# Interface mutations in a nanobody designed against the Cat operon transcriptional regulator

The target was the Cat operon transcriptional regulator from Eubacteriales.

Target sequence: MELKQLEYFRAIVDAGTISGAARDLHMTQPPLSYQIKMLEEELQVPLFLRGKKRITLTEAGKTLYEQAGNLLMLSDLAKREVIKSSQSAFVNISLKKICF

Starting nanobody, numbered sequentially rather than by an antibody scheme: QVQLQESGGGLVQAGGSLRLSCAASGQTDSLNIMGWFRQAPGKEREFVALINYIVDKTYYADSVQGRFTISRDNAETTVYLQMNSLKPEDTAVYYCAAAERGNARRPGDFDYWGQGTQVTVSS

Computed backbone of the complex, before any changes:
């Protein structure tokens, strides 16, 4: 399960349509739909109800929407913490060079 | 296009109840969020309650949580706002709003608006 797939899934829910999500992501629909299909195949559950005129989530889809939000937030936090740690180490290395 | 028509506003004493209705007509298949905002004189329009049809959840402003209940009809074209334990602070024009965006929360996110219905709560 890739973080990019979770981004795509949330974008579809947030836009309210696949075409709106594709536009927001600067993509065409076929690659977007393909990645959602791959995600459903990996999870072995449908994420969207069939036969609806508008996007409607299954119970699994509602769960994934919440969990994907949490995972993407943690991913962003982790990236920021890694960058912050490297900046502190870079500053310490630079001060040692100056003192010598 | 979508048309929104509110009804049910009026004058009520503090502690009383009112039920607002909002009927959507036109191209309603694209509506993913419906809800209510209110505006008191001299104030910004503020969020009250909404239903998100994609995730099937309701959301409430803190100021109305536990007192107001948003609901919908089976056709998902009419929403209701049951307002209980009304306070003078609830006095405002109440607006029905609808959005095609699945994450609409702020007034600027909403595509369609009703004309508003006055709710006045006397002490």
């Amino acid at each position: 399960m890739e973080l990019k797939q979770l981004e795509y899934f949330r974008a579809i829910v947030d836009a309210g349509t696949i075409s709106g999500a594709a536009r927001d992501l600067h993509m065409t629909q076929p690659p977007l739909s393909y990645q959602i299909k791959m995600l459903e195949e990996e999870l072995q559950v449908p994420l969207f109800l069939r036969g609806k005129k508008r996007i409607t989530l299954t119970e699994a889809g509602k769960t994934l929407y919440e969990q994907a939000g949490n995972l993407l937030m943690l991913s962003d936090l982790a990236k920021r913490e890694v960058i912050k740690s490297s900046q502190s180490a870079f500053v310490n290395i630079s001060l040692k060079k100056i003192c010598f | 296009q979508v048309q929104l028509q509110e009804s049910g506003g009026g004058l009520v004493q503090a502690g009383g109840s009112l039920r607002l209705s909002c009927a959507a007509s036109g191209q309603t298949d694209s509506l993913n969020i419906m809800g209510w905002f209110r505006q008191a004189p001299g104030k910004e329009r503020e969020f009250v309650a909404l239903i998100n049809y994609i995730v099937d959840k309701t959301y409430y402003a803190d100021s109305v949580q536990g007192r107001f209940t948003i609901s919908r009809d089976n056709a998902e074209t009419t929403v209701y706002l049951q307002m209980n334990s009304l306070k003078p602070e609830d006095t405002a024009v109440y607006y029905c709003a609808a959005a095609e965006r699945g994450n609409a929360r702020r007034p600027g996110d909403f595509d369609y608006w009703g004309q508003g219905t006055q709710v006045t709560v006397s002490s």

All structures were computed, and every effect on binding is a prediction rather than a measurement.

## 1. L31Y and V55I

The first mutant combined L31Y in CDR1 with V55I in CDR2. Binder Leu31 had made a backbone hydrogen bond to target Arg54, and Val55 had rested against target Tyr65. The mutant was predicted to bind more tightly, and both mutations were kept. Tyr31 preserved the hydrogen bond, while binder Ile55 reached target Leu57 as well as Tyr65. Better hydrophobic packing may have outweighed the loss of a salt bridge between binder Asp29 and target Lys53.

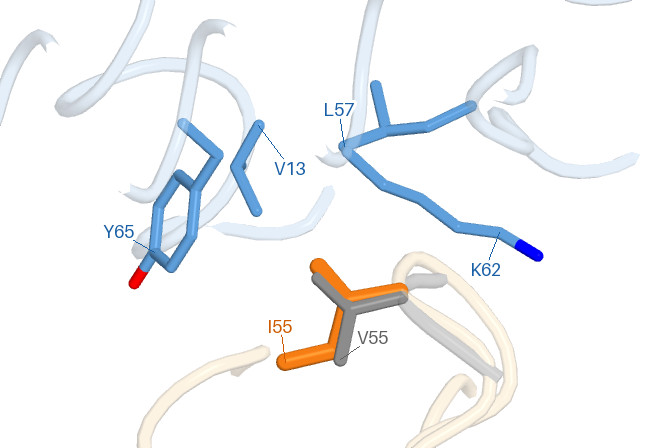
V55I beside target Val13, Leu57, Lys62 and Tyr65, with the old side chain gray, the new one orange and target residues blue. In every panel, a dashed line is a polar contact in that particular model; the text goes by what most predictions agree on, which may be fewer bonds.

## 2. D29T and A99G

D29T replaced an aspartate lying against target Lys53, and A99G changed a CDR3 residue with no stable target contact. Predicted binding was far weaker than for the best design so far. Neither new residue engaged the target, and the binder shifted, losing contacts with target Gly16, Arg54 and Ile55. Glycine may have loosened CDR3, although its effect was not isolated.

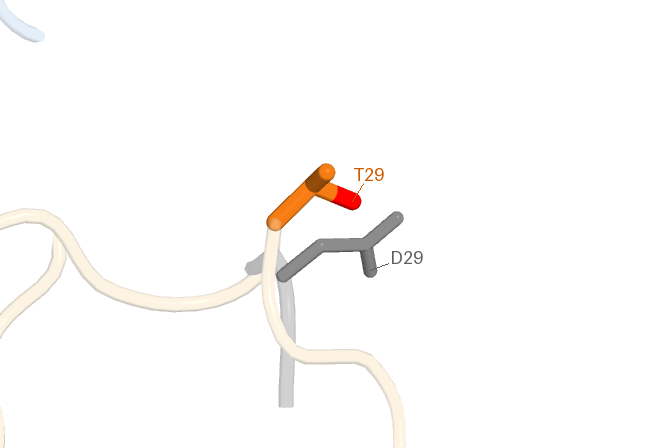
D29T, with the old binder overlaid on the new pose and no target residue near enough to draw.

## 3. N52R and N103D

N52R altered a CDR2 asparagine without a steady partner, while N103D altered a CDR3 asparagine that touched target Asp14 and shared a backbone hydrogen bond with it. The pair was expected to enhance affinity and was carried forward. Arg52 formed a salt bridge with target Asp14 and a hydrogen bond to Tyr65, and Asp103 kept the earlier contacts. The arginine's bonds plausibly offset both the like charge beside Asp14 and the loss of contacts with target Gly16, Arg54 and the Leu57 backbone.

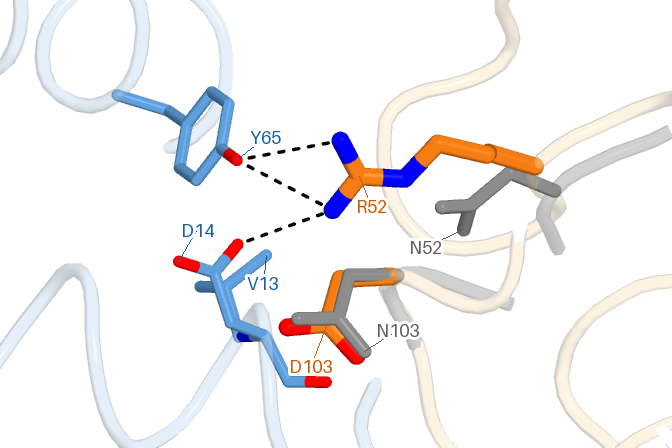
N52R and N103D with target Val13, Asp14 and Tyr65.

## 4. D29T and Y53L

D29T was paired with Y53L in CDR2. Binder Asp29 had contacted target Lys53, whereas Tyr53 had only grazed target Arg54. This mutant was inferior by the score and was dropped. Thr29 and Leu53 made much the same contacts as their predecessors, so the interface offered no clear explanation.

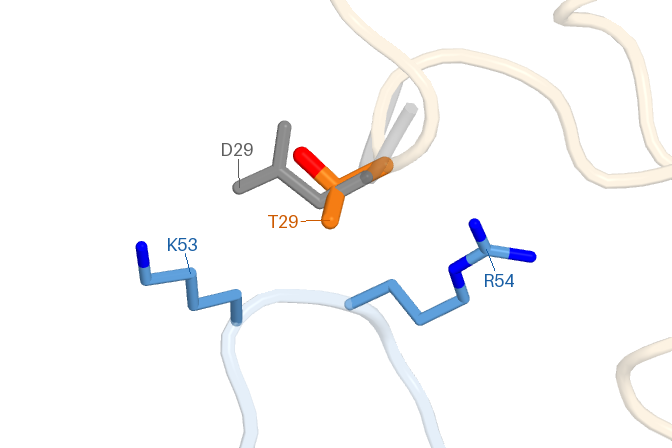
D29T beside target Lys53 and Arg54.

## 5. D29S and N32Y

D29S shortened the residue against target Lys53, and N32Y enlarged a CDR1 residue that brushed target Gly16, Arg54 and Ile55. By the model, the mutant was much less likely to bind. Tyr32 hydrogen-bonded to the backbones of target Gly16 and Ile55 and pressed against Gly16 and Arg54, but Ser29 lost the Lys53 contact. Binder Arg72 also came near target Arg54, so repulsion may have added to the cost.

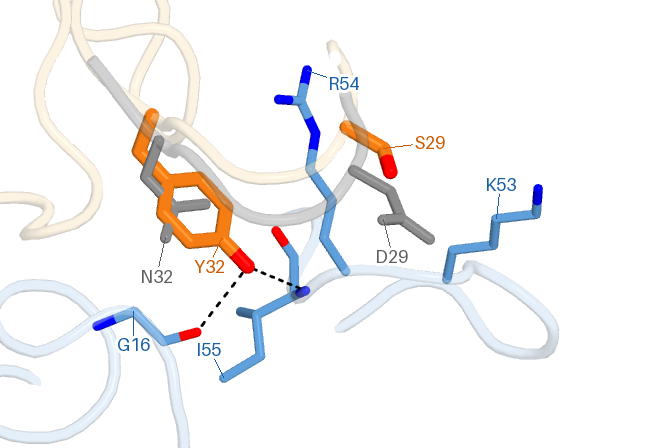
D29S and N32Y with target Gly16, Lys53, Arg54 and Ile55.

## 6. R101S and D103R

R101S removed a CDR3 arginine that lay against target Ala15 and formed a salt bridge with Asp24, while D103R reversed the charge beside target Asp14. The predicted effect was strongly negative. Ser101 scarcely reached Ala15, and Arg103 took over the Asp24 salt bridge but lost the backbone hydrogen bond to Asp14. Supplying the charge from another position apparently could not replace the original packing and backbone pairing.

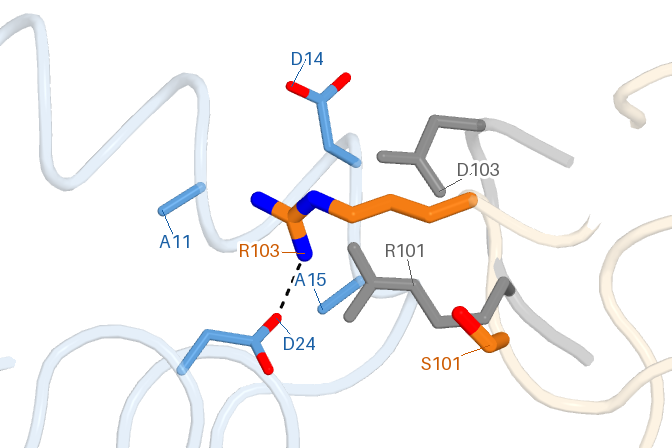
R101S and D103R with target Ala11, Asp14, Ala15 and Asp24.

## 7. D29E, D56L and D103G

D29E, D56L and D103G replaced three binder aspartates, which had respectively touched target Lys53, formed a salt bridge with Lys62 and bonded to the Asp14 backbone. The mutant was far inferior by the score and could not be placed reliably on the target. Removing a charge partner and making CDR3 more flexible were possible causes.

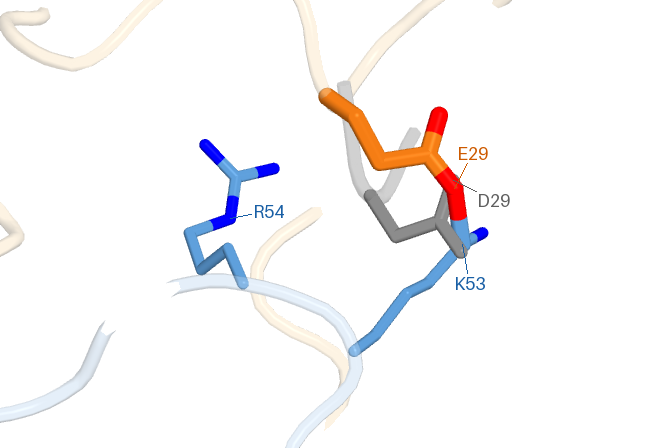
D29E with target Lys53 and Arg54.

## 8. D29T, I33A and Y53L

D29T and Y53L were tried again, now with I33A in CDR1. Asp29 had touched target Lys53, Tyr53 had grazed target Arg54, and Ile33 had made no lasting contact. The mutant was superior by the score and became the best design so far. Contacts at all three positions were unchanged. Because mutant 4 differed only in retaining Ile33, I33A accounted for the reversal in this background. The smaller side chain may have let the binding loops settle differently.

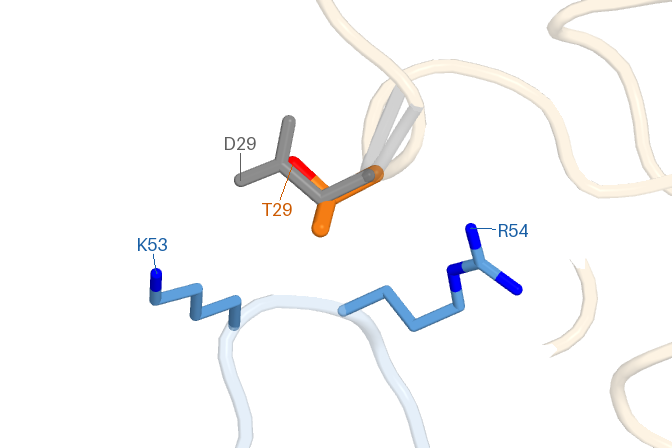
D29T near target Lys53 and Arg54.

## 9. I54T and D56E

I54T introduced a polar group where binder Ile54 had nestled against target Val13, Ile55 and Leu57. D56E lengthened an aspartate that by now only brushed target Lys62. Together they were expected to reduce affinity sharply. Thr54 gained a backbone hydrogen bond with Leu57 but packed only against target Ile55. Glu56 formed a salt bridge with Lys62 while approaching the like-charged target Glu59. Lost hydrophobic contact was a likely cause, perhaps compounded by repulsion.

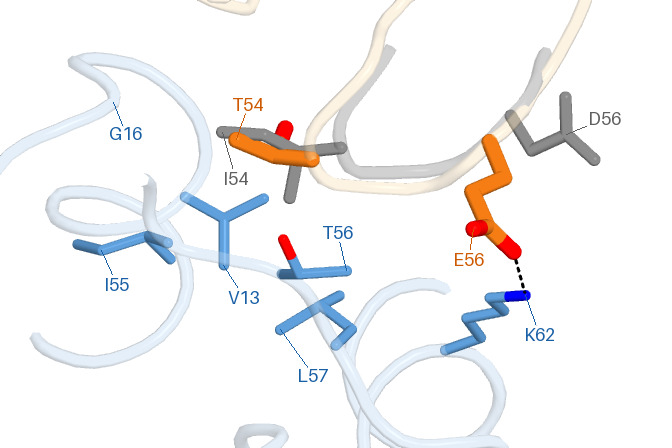
I54T and D56E with target Val13, Ile55, Leu57 and Lys62.

## 10. T28Q and Y31W

T28Q and Y31W enlarged two CDR1 residues near target Arg54, to which Thr28 had made a backbone hydrogen bond and Tyr31 only a glancing contact. The mutant was predicted to bind more weakly. Gln28 lost the bond, Trp31 added no contact, and binder Arg72 lay close to Arg54. The loop probably fitted less well around this target arginine.

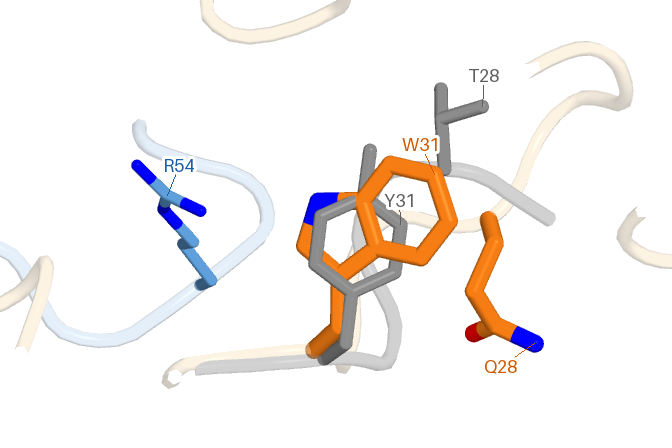
T28Q and Y31W around target Arg54.

## 11. I54V and I55M

I54V trimmed the binder side chain against target Val13, Ile55 and Leu57, and I55M changed the one against target Tyr65. Predicted affinity fell steeply. Both new residues kept those partners, and Val54 added a backbone hydrogen bond with Leu57. However, binder Arg52 lost its bonds to target Asp14 and Tyr65, suggesting that the shape of this hydrophobic pair helped to position the arginine.

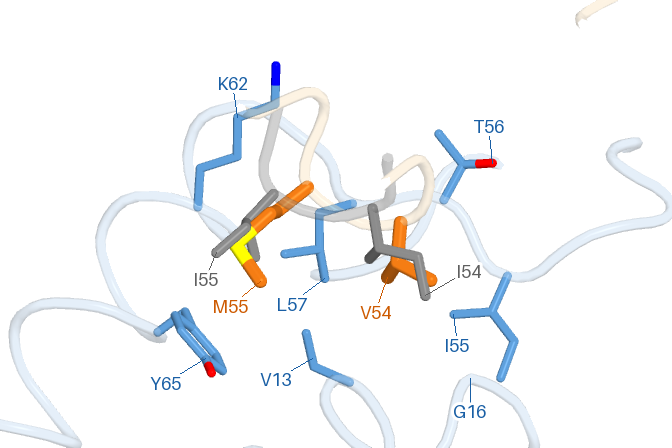
I54V and I55M with target Val13, Ile55, Leu57 and Tyr65.

## 12. D56E and G102L

D56E extended the residue lightly touching target Lys62, and G102L added a side chain where Gly102 had hydrogen-bonded to the backbone of target Asp14. The model rated this mutant far less likely to bind and gave it no dependable pose. Leucine may have obstructed the close backbone approach, although D56E had also been present in the unfavorable mutant 9.

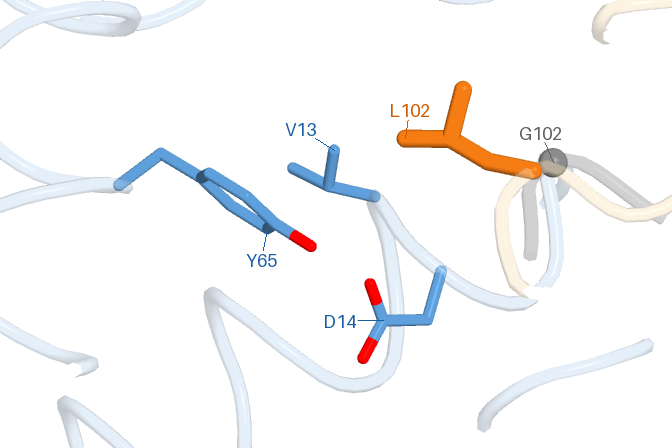
G102L with target Val13, Asp14 and Tyr65.

## 13. G102P and D103E

G102P and D103E changed both CDR3 residues that paired with the backbone of target Asp14. The mutant was predicted to bind much more weakly. Pro102 still touched Asp14, but both hydrogen bonds disappeared, Glu103 disengaged, and binder Arg101 left target Ala15. A salt bridge from binder Asp56 to target Lys62 did not compensate. Proline lacks an amide hydrogen and restricts the backbone, which could have disrupted the pairing.

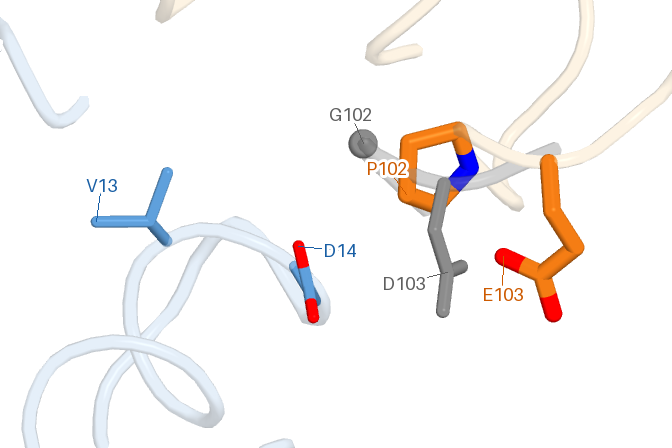
G102P and D103E beside target Val13 and Asp14.

## 14. R101K and D103E

R101K and D103E preserved the charges of Arg101, which contacted target Ala15 and Asp24, and Asp103, which bonded to the target Asp14 backbone. The expected result was a large reduction in affinity. Lys101 retained the Asp24 salt bridge but not the Ala15 packing, while Glu103 stayed near Asp14 without the backbone bond. Side-chain shape therefore seemed to matter here as well as charge.

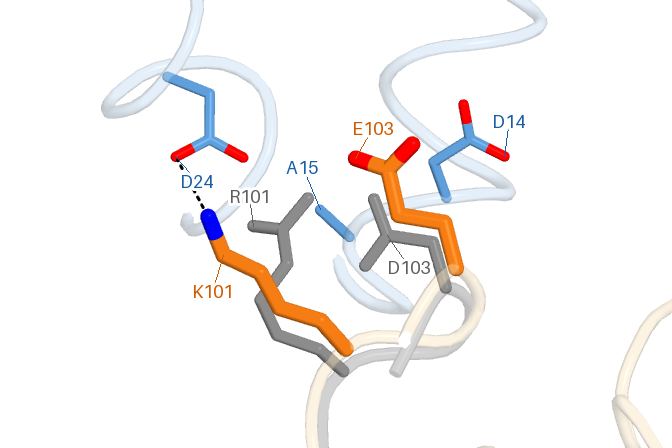
R101K and D103E with target Asp14, Ala15 and Asp24.

## 15. N32Q and G102S

N32Q lengthened a residue that skimmed target Gly16 and Arg54, and G102S replaced the glycine bonded to target Asp14. By the score, the mutant was markedly inferior. Yet Gln32 hydrogen-bonded to the Gly16 backbone, and Ser102 kept the Asp14 bond while adding one to the backbone of target Val13. These contacts did not explain the result, though loop strain or the cost of burying polar groups may have contributed.

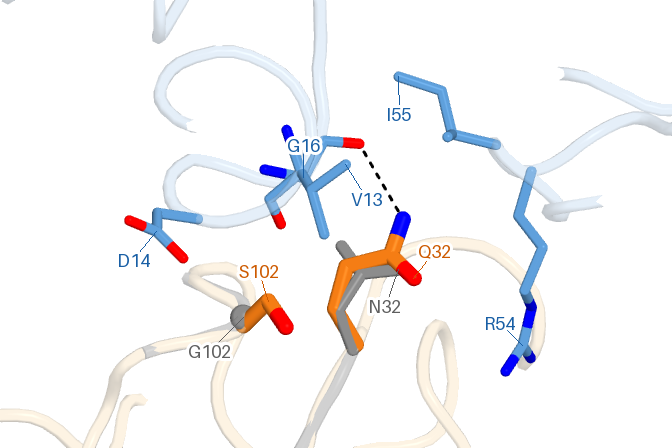
N32Q and G102S with target Val13, Asp14, Gly16 and Arg54.

## 16. T29I and N32R

T29I changed the residue resting on target Lys53, and N32R replaced the asparagine loosely adjoining target Gly16 and Arg54. The predicted effect was large and negative, and no reliable binding arrangement emerged. A long, positively charged side chain may have been poorly suited to a target loop already carrying Lys53 and Arg54.

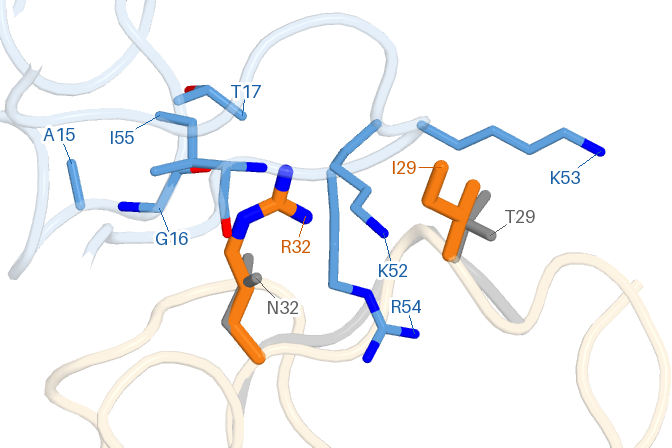
T29I and N32R overlaid on the earlier design's pose, near target Gly16, Lys53 and Arg54.

## 17. T28W and N32H

T28W replaced the threonine whose backbone bonded to target Arg54, and N32H replaced the asparagine grazing target Gly16 and Arg54. This mutant was less likely to bind, by the model. Trp28 kept the bond, both rings lay against Arg54, and His32 hydrogen-bonded to the Gly16 backbone. As in mutants 5 and 10, binder Arg72 approached target Arg54, and repulsion may have outweighed the added packing.

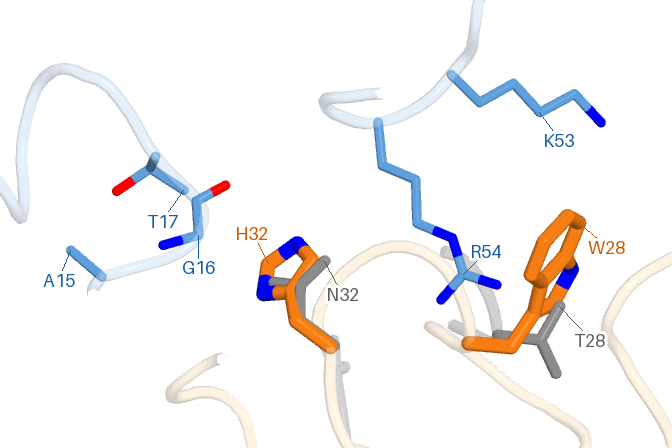
T28W and N32H with target Gly16, Lys53 and Arg54.

## 18. I55G, R101M and D103S

I55G removed the binder side chain against target Tyr65, R101M neutralized the partner of target Ala15 and Asp24, and D103S changed a residue bonded to target Asp14. Binding was predicted to be far weaker, and the model found no trustworthy pose. Losing hydrophobic packing and a salt bridge together probably left too little to anchor CDR2 and CDR3.

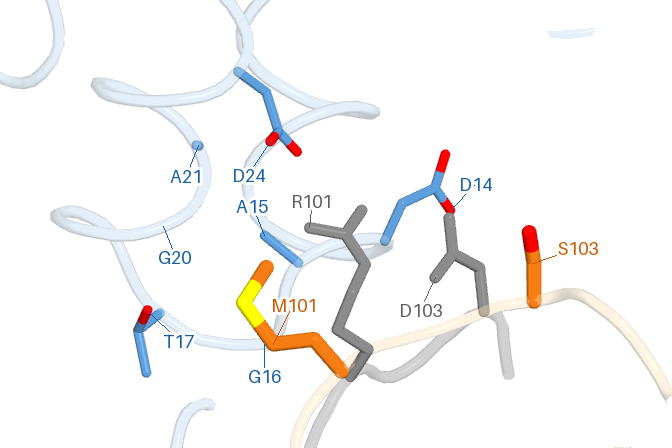
R101M and D103S overlaid on the earlier design's pose, near target Asp14, Ala15 and Asp24.

## Final design and interface preferences

Mutant 8 was the best design overall, carrying D29T, L31Y, I33A, N52R, Y53L, V55I and N103D. It was predicted to bind far more tightly than the starting nanobody, although confidence in its modeled interface was moderate.

Final sequence: QVQLQESGGGLVQAGGSLRLSCAASGQTTSYNAMGWFRQAPGKEREFVALIRLIIDKTYYADSVQGRFTISRDNAETTVYLQMNSLKPEDTAVYYCAAAERGDARRPGDFDYWGQGTQVTVSS

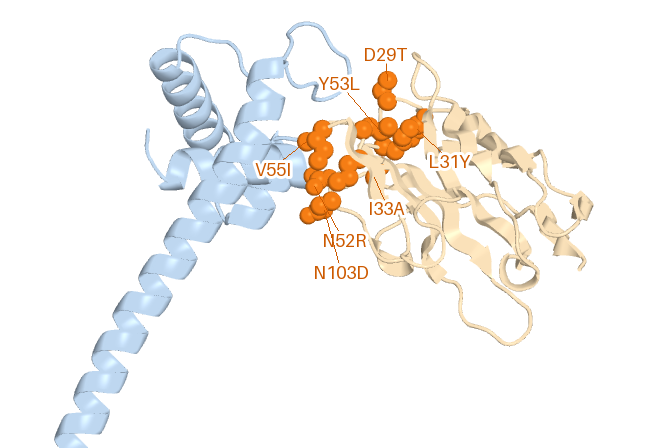
The final complex, with the target pale blue, the binder pale orange and side chains that differ from the start shown as orange spheres.

In CDR2, the predictions favored an arginine at position 52 to link target Asp14 and Tyr65. They also favored isoleucines at binder positions 54 and 55, the first against target Val13, Ile55 and Leu57 and the second against Tyr65. In CDR3, the preferred arrangement was Arg101 reaching target Ala15 and Asp24, followed by Gly102 and a short Asp103, both paired with the Asp14 backbone.

The target's basic loop was held by the Thr28 backbone and a salt bridge from framework Glu76, both to Arg54, and by Thr29 against Lys53. Alanine was favored over isoleucine at binder position 33 despite making no steady target contact.

The predictions argued against larger residues at binder positions 28 and 32, any of the side chains tried at 102, even conservative changes to the isoleucine pair or Arg101, and arrangements that brought binder Arg72 near target Arg54. These cautions came from combined mutations, so individual costs remained uncertain. Extra hydrogen bonds repeatedly failed to improve predicted binding, and the favored designs kept both the CDR2 hydrophobic contacts and the CDR3 backbone pairing intact.